User: Which surface of the bacterial endoribonuclease YbeY does my nanobody cover?

Target: MPEVINNQRKIKINNKVFQTFAKVALEKIGETEGKNFTVAFVSDRKMRELNNNFRGKNLTTDVLSFTFEADKFETENDILSDIAISLEQAERQAQDNKSDLETEIKQLILHGILHLCGYDHETDNGEMNKRELELREVLEIN

Starting nanobody: QVQLQESGGGLVQPGGSLRLSCAASGTDISNNVLGWYRQAPGKERELVASIYPKNIPLYAESVEGRFTISRDNVKNTLYLQMNSLKPEDTAMYYCRDRRTGSWGQGTQVTVSS

In silico complex, binder last:
């Protein structure tokens, strides 16, 4: 199922919470079509390194989503690719919004999943934002 | 057809070291996202290390500082250097080409006194 890897030690989190959330998100978001994805929690420094070396969607300091294409004759499993989230940035955003850190991280995961599914709020007519708000309610992360 | 073959597992005492290898054929791993996973008896499989293009690594918190993922593009082989092994590292270890979704067969690592 979806993998969650915590590659930073500055922000304390319970990784199991996000492993459970990612599994539920895979099941509830039909656009995934049951394909796996990986969530990596990283530092600001690691995010900068990833952003500098990869072009991805959501080229922000808080979430980076990127896809690796596979040759169709070599693929045995479906993949959606990876979502990297800076936990330092997520904590700053939660503090600025006076909101719960766990909810903020879950919202970033959802945002990243939608980008992996092909949504692009920079070029659409609001479709991603509408779908995201619907899914926040379904996943109870308003 | 992509094939991945792990080797290098075995029995080791706590504090010991092992180096796992994953030889790949049917794909060029030099720019793929690759990972090492482990599954202990009765537990779900977990990602312990990932390596991205340009050899950028990520590690699970439980193994960071003790494990090192690397690849040799000439030999088309992924490695996991495991140091300071603990009994909780006992598991079947699998390599995966995360770009293609292909899995290896696994190699057993047992850490016991």
């Amino acid at each position: 199922m979806p993998e969650v890897i915590n590659n930073q030690r500055k922000i304390k989190i319970n990784n199991k919470v996000f492993q459970t959330f990612a599994k539920v998100a895979l099941e509830k978001i039909g656009e995934t079509e049951g394909k796996n994805f990986t969530v990596a929690f990283v530092s600001d420094r690691k995010m900068r390194e990833l952003n500098n070396n990869f072009r991805g969607k959501n080229l922000t300091t808080d979430v980076l989503s990127f896809t690796f294409e596979a040759d169709k004759f070599e693929t045995e499993n479906d993949i959606l690719s990876d979502i990297a989230i800076s936990l330092e940035q997520a904590e700053r955003q939660a503090q600025d919004n006076k909101s719960d850190l766990e909810t903020e991280i879950k919202q970033l995961i959802l945002h990243g999943i939608l980008h992996l599914c092909g949504y692009d709020h920079e070029t659409d007519n609001g479709e991603m934002n509408k779908r995201e708000l619907e899914l926040r309610e379904v996943l109870e992360i308003n | 057809q992509v094939q991945l073959q792990e080797s290098g597992g075995g029995l080791v005492q706590p504090g010991g070291s092992l180096r796992l290898s994953c030889a790949a054929s049917g794909t060029d791993i030099s720019n793929n996202v690759l990972g090492w996973y482990r599954q202990a008896p009765g537990k779900e499989r977990e990602l312990v290390a990932s390596i991205y293009p340009k050899n950028i690594p990520l590690y699970a918190e439980s193994v960071e500082g003790r494990f090192t993922i690397s690849r040799d593009n000439v030999k088309n082989t992924l490695y996991l250097q495991m140091n300071s092994l603990k009994p909780e590292d006992t598991a079947m270890y699998y390599c995966r080409d995360r770009r293609t979704g292909s899995w290896g067969q696994g190699t057993q690592v047992t850490v016991s006194s």

Reply: It covers strands carrying the target's E3, I5, F66, F68 and D82, a helical stretch from K46 to F54, and nearby loops. Numbering is sequential along each chain, with no antibody scheme. All structures and binding outcomes here are computed rather than measured. Each round is compared with the reference, the best design so far.

User: Is the N32K, R99N, G101V variant worth synthesizing for tighter binding?

Reply: Yes, it is predicted to bind better and becomes the reference. In CDR1, N32 has no steady contact, whereas K32 forms a salt bridge with target E74. N99 gives up arginine's hydrogen bond to the target's E69 backbone, and V101 loses glycine's faint contact with target N77. Lysine plausibly suits this acidic loop, though no replacement is tested alone.

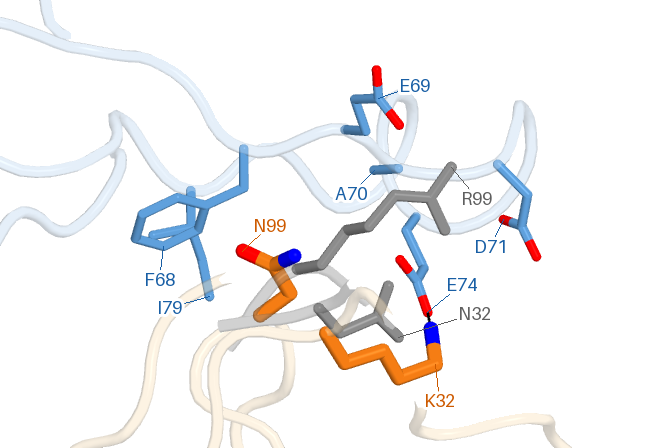
R99N and N32K near target E69, D71 and E74, with old side chains gray, new ones orange and target residues blue. Throughout, dashed lines are the polar contacts of just the one model drawn; the text goes by what most predictions agree on, which may be fewer bonds.

User: Is adding V33F, L58S, D97Y and R98N likely to harm binding?

Reply: Yes, likely very harmful, with no reliable pose predicted. In the reference, V33 rests against target F68, L58 against target N7 and K46, and R98 bonds with target T38 and D82. Asparagine cannot keep the D82 salt bridge, and phenylalanine may crowd the interface, but the blame cannot be divided.

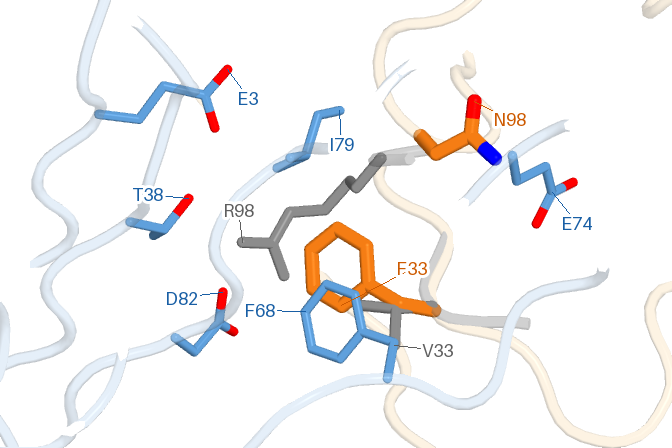
R98N and V33F laid onto the reference pose, near target T38, F68 and D82.

User: What is the expected outcome of Y52K, I56V, L58K and Y59L?

Reply: Probably greatly diminished binding, without a dependable pose. The binder's Y52 normally nestles among target F54, F66 and F68 and hydrogen-bonds to D82. Lysine would lose that aromatic packing, while K58 might repel the target's K46.

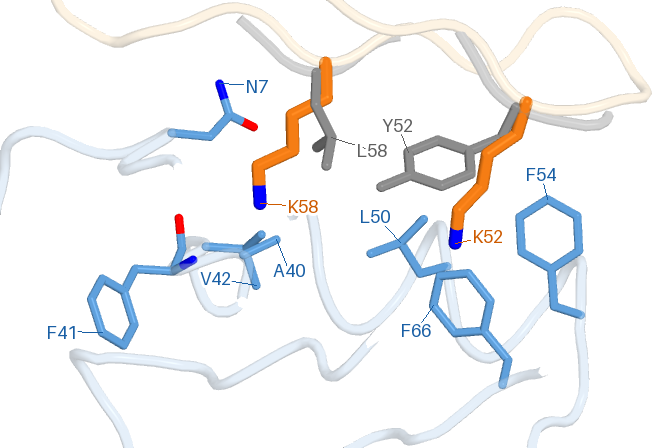
Y52K and L58K laid onto the reference pose, near target N7, F54 and F66.

User: Is I56P with P57T an upgrade or a downgrade?

Reply: A large predicted downgrade. P56 keeps isoleucine's contacts with target N53 and F54 but loses E49. T57 lacks the former backbone hydrogen bond to target K46, and binder E61 loses a hydrogen bond to target N6. CDR2 may sit less well against the helix in this setting.

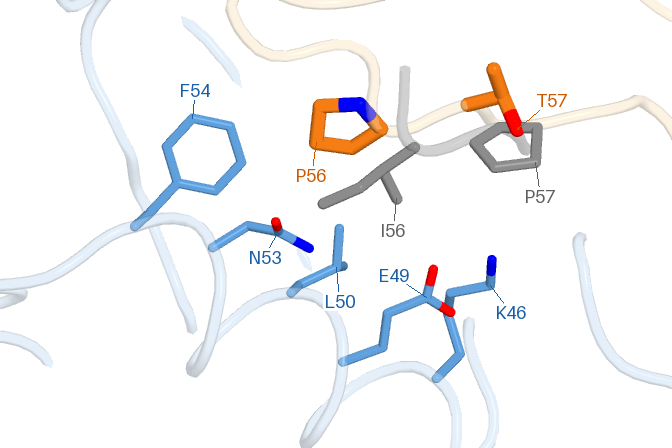
I56P and P57T beside target K46, E49, N53 and F54.

User: Would N31R, N55G, P57T and Y59I be worth synthesizing together?

Reply: Yes, predicted binding improves, and all four enter the reference. Positions 31 and 55 make no steady contact before or after. T57 and I59 preserve backbone hydrogen bonds to target K46 and N7. Binder I56, L58 and E61 gain packing against target L50, I5 and N6 respectively, although P53 leaves target F54 and hydrogen bonds to target N6 and N7 are lost elsewhere. Glycine's flexibility may let CDR2 settle differently.

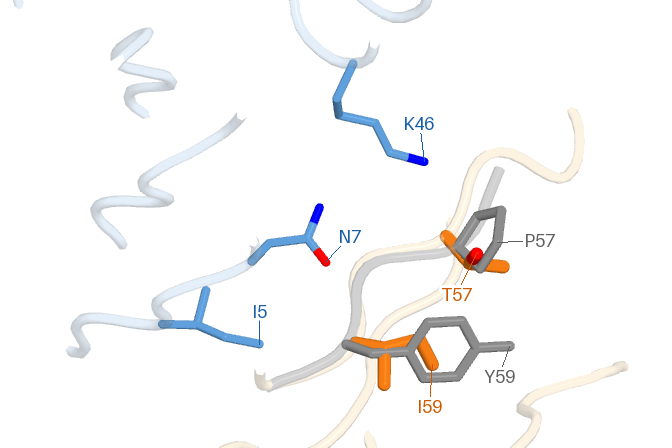
Y59I and P57T beside target I5, N7 and K46.

User: Are P53L, T57A, D97G and T100V likely to hurt?

Reply: Yes, likely harmful. L53 gains packing against target F54, A57 keeps the backbone bond, G97 removes a negative charge near target E74, and position 100 stays unengaged. However, binder Y37 and R96 lose their hydrogen bond and salt bridge to target E3, which may outweigh those gains.

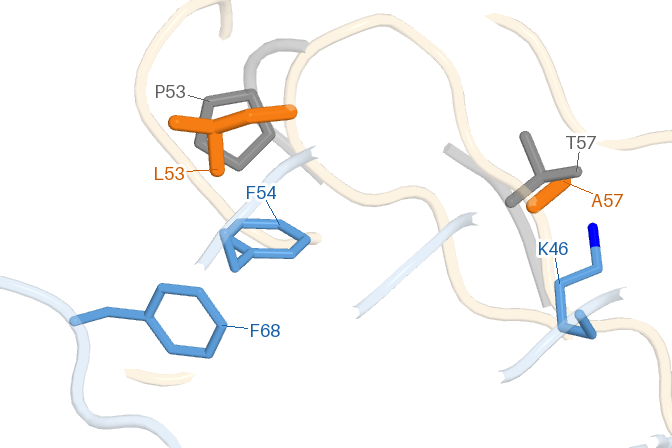
T57A and P53L beside target K46, F54 and F68.

User: What should I expect from I59F and R96Q?

Reply: Probably much weaker binding. F59 only brushes the target, losing the backbone bond to its N7. Neutral Q96 loses the salt bridge to target E3, and binder Y37's hydrogen bond there also goes. Either replacement could be responsible.

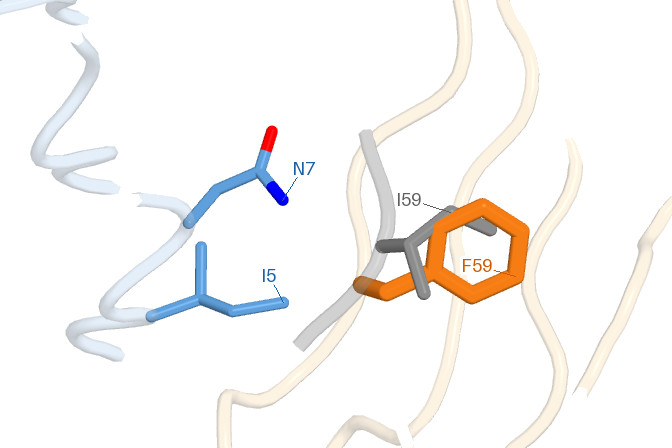
I59F beside target I5 and N7.

User: Is T27Y with Y52R an upgrade or a downgrade?

Reply: A steep downgrade in the prediction. Position 27 makes no steady contact either way. R52 forms a salt bridge with target D82 and still touches F68, but loses F54 and F66, and the pose shifts. Charge pairing seems a poor substitute for tyrosine's ring.

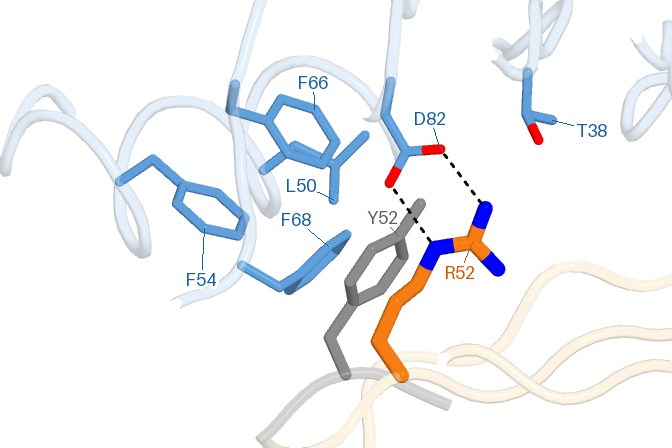
Y52R among target F54, F66, F68 and D82.

User: Is the K32L, Y52V, I59V, R98S variant worth making?

Reply: No, it probably binds far worse, and its placement is uncertain. It removes the charges with which K32 pairs with target D71 and E74 and R98 with target D82, along with Y52's ring. Several anchors presumably go at once.

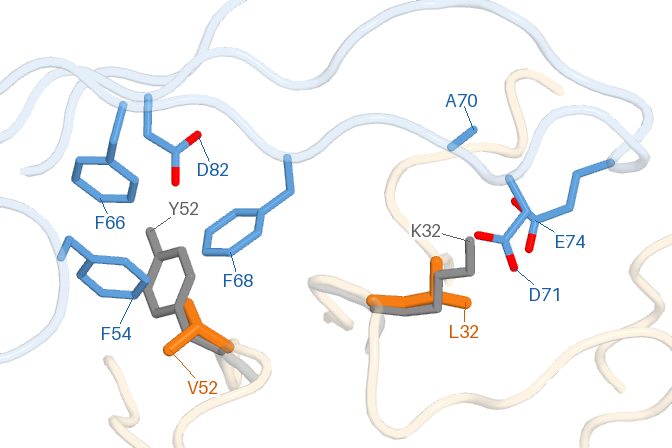
Y52V and K32L laid onto the reference pose, near target F66, F68, D71 and E74.

User: Would Y52R, D97T and N99T harm binding?

Reply: Yes, likely severely, and no trustworthy pose emerges. T97 removes a charge that may repel target E74, but the binder again loses Y52's ring, and N99's hydrogen bond to the target's L80 backbone is put at risk.

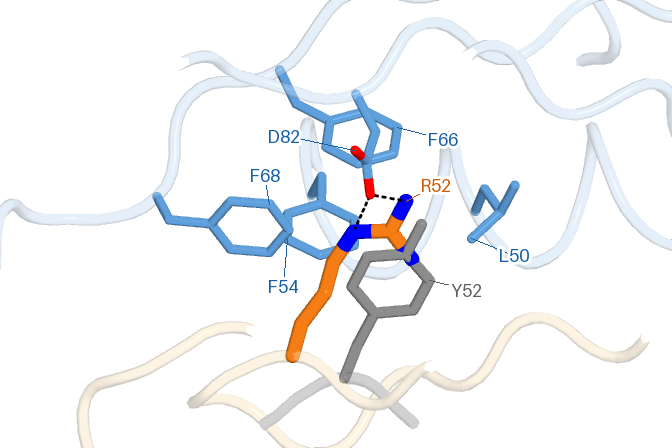
Y52R near target L50, F54, F66, F68 and D82.

User: What is the expected outcome of Y52I, I56L and S102T?

Reply: Probably sharply diminished binding, with no well-defined complex. In the reference, I56 lies along the target helix and S102 has no steady partner. Isoleucine at 52 is hydrophobic but offers neither ring nor hydroxyl, suggesting that hydrophobicity alone is insufficient there.

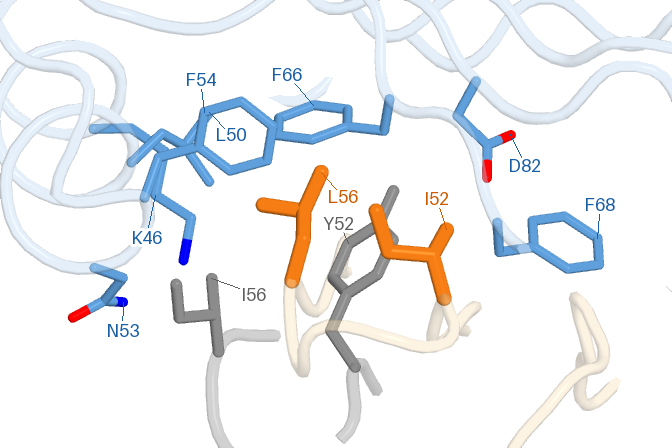
I56L and Y52I near target L50, N53, F54 and F66.

User: Is I56P with T100H an upgrade or a downgrade?

Reply: A predicted upgrade, and the new reference. P56 retains contact with target E49, L50 and N53 but releases F54. H100 lies against target E76, where threonine has no steady contact, and binder N99 gains hydrogen bonds to the target's D78 backbone. Binder L58 trades target K46 for A40. Since P56 with T57 fares badly earlier, H100 or the intervening replacements, such as neighboring N55G, may make the difference.

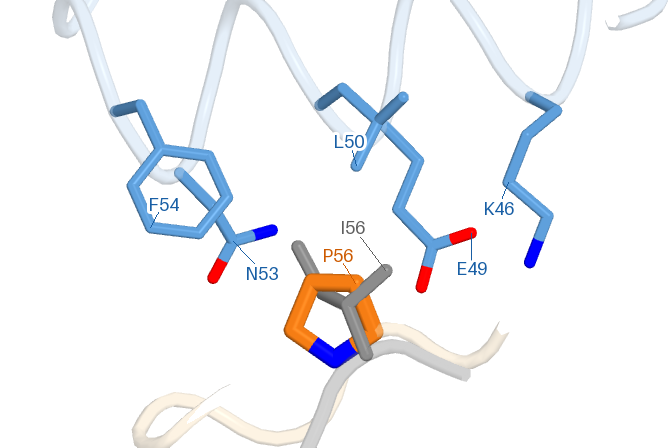
I56P beside target E49, L50, N53 and F54.

User: Is Y52A, K54Y and T57E a combination worth synthesizing?

Reply: No, it probably binds much worse, and no convincing pose is found. Alanine would vacate the space Y52 fills among the target's phenylalanines. The contacts of K54 with target N53 and of T57 with target K46 may also suffer.

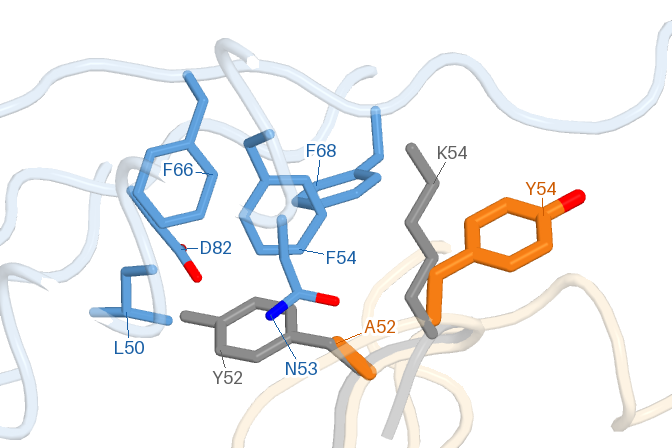
K54Y and Y52A laid onto the reference pose, near target N53, F54, F66 and F68.

User: Are K32M and I59L likely to be harmful?

Reply: Yes, predicted binding falls. Uncharged M32 loses lysine's salt bridges to target D71 and E74, while L59 keeps the backbone bond to target N7. Binder V2 and N99 also lose contacts with target E74 and F68 respectively. The missing charge is the likelier cause, though it is not isolated.

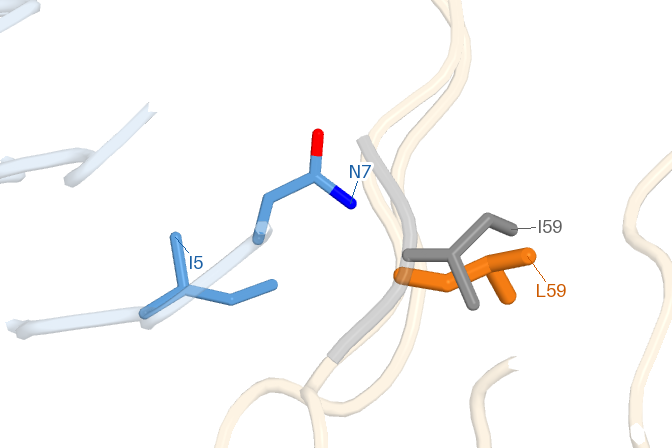
I59L beside target I5 and N7.

User: What should I expect from Y52Q and D97G?

Reply: Probably far weaker binding, without a reliable pose. Glutamine can hydrogen-bond, but is unlikely to reproduce Y52's packing against target L50, F54, F66 and F68. Removing D97's charge near target E74 does not rescue the variant.

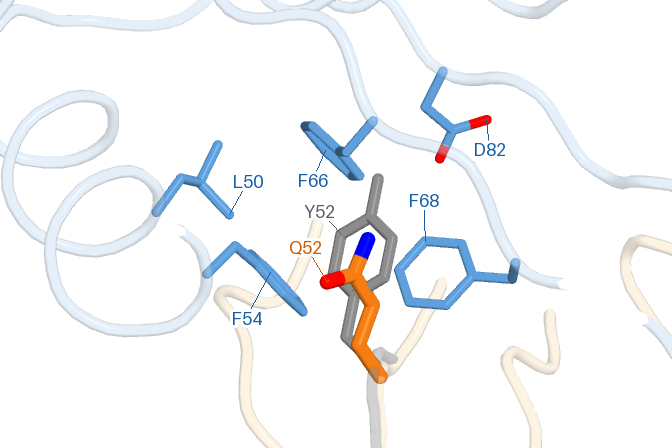
Y52Q laid onto the reference pose, near target F54, F66, F68 and D82.

User: Are P53F, L58G, R96P and R98K an upgrade or a downgrade?

Reply: A major predicted downgrade, with the placement unresolved. Glycine removes the side chain that meets target I5, N7 and A40, and proline removes the charge paired with target E3. K98 stays positive but may not reproduce arginine's bonds to target T38 and D82, while F53 adds bulk beside binder Y52.

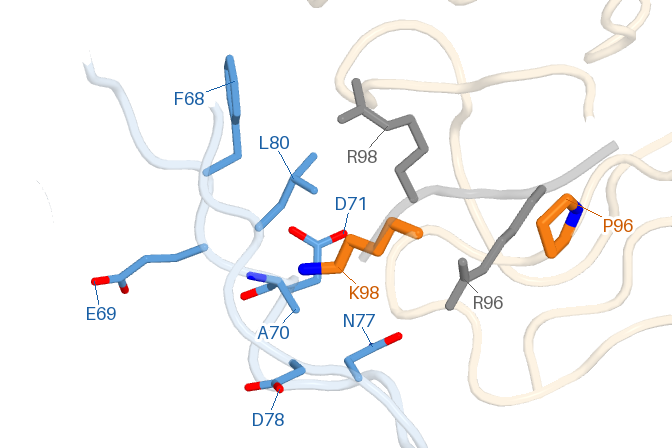
R98K and R96P laid onto the reference pose, near target F68, D78 and L80.

User: Is the P53F, R96F, D97E variant worth making?

Reply: No, it probably binds far worse, again lacking a dependable pose. F96 cannot form the salt bridge to target E3, and E97 retains a negative charge. P53 only grazes target F68, so replacing it may matter more for loop shape than for direct contact.

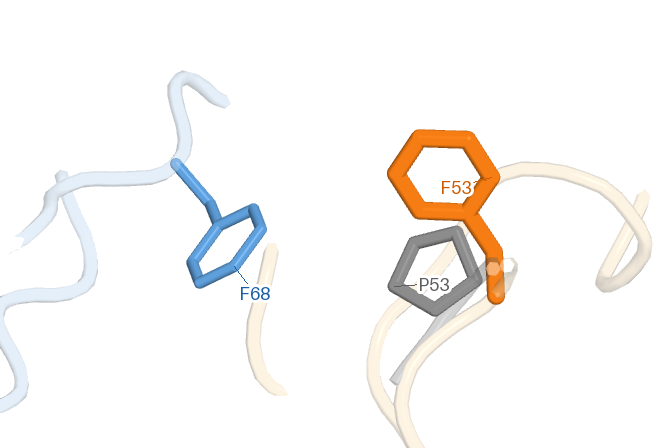
P53F laid onto the reference pose, near target F68.

User: Which design comes out best overall?

Reply: The one carrying N31R, N32K, N55G, I56P, P57T, Y59I, R99N, T100H and G101V. Its interface is confidently modelled, and it is predicted to bind far better than the start.

Final nanobody: QVQLQESGGGLVQPGGSLRLSCAASGTDISRKVLGWYRQAPGKERELVASIYPKGPTLIAESVEGRFTISRDNVKNTLYLQMNSLKPEDTAMYYCRDRNHVSWGQGTQVTVSS

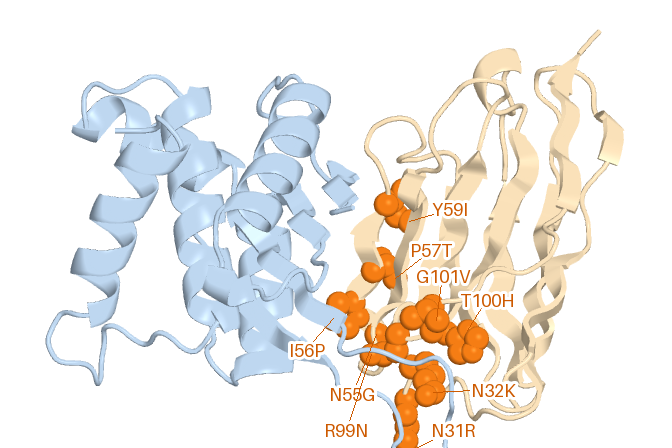
The whole final complex, with the target pale blue, the binder pale orange and side chains that differ from the start as orange spheres.

User: What does this target want from a binder?

Reply: The predictions favor tyrosine at binder position 52, with its ring among the target's phenylalanines and its hydroxyl at D82. Around it they favor positive side chains facing target acids: K32 for D71 and E74, R96 for E3, and R98 for D82.

In CDR2 they favor hydrophobic L58, compact nonpolar packing at 56, and backbone hydrogen bonds from 57 and 59, where more than one side chain serves. In CDR3, N99, H100 and V101 follow the target's loop at E76 and D78.

They argue against replacing Y52, neutralizing those positive charges, or making 58 small or polar. Every round combines replacements, so these preferences are inferences, best supported at position 52.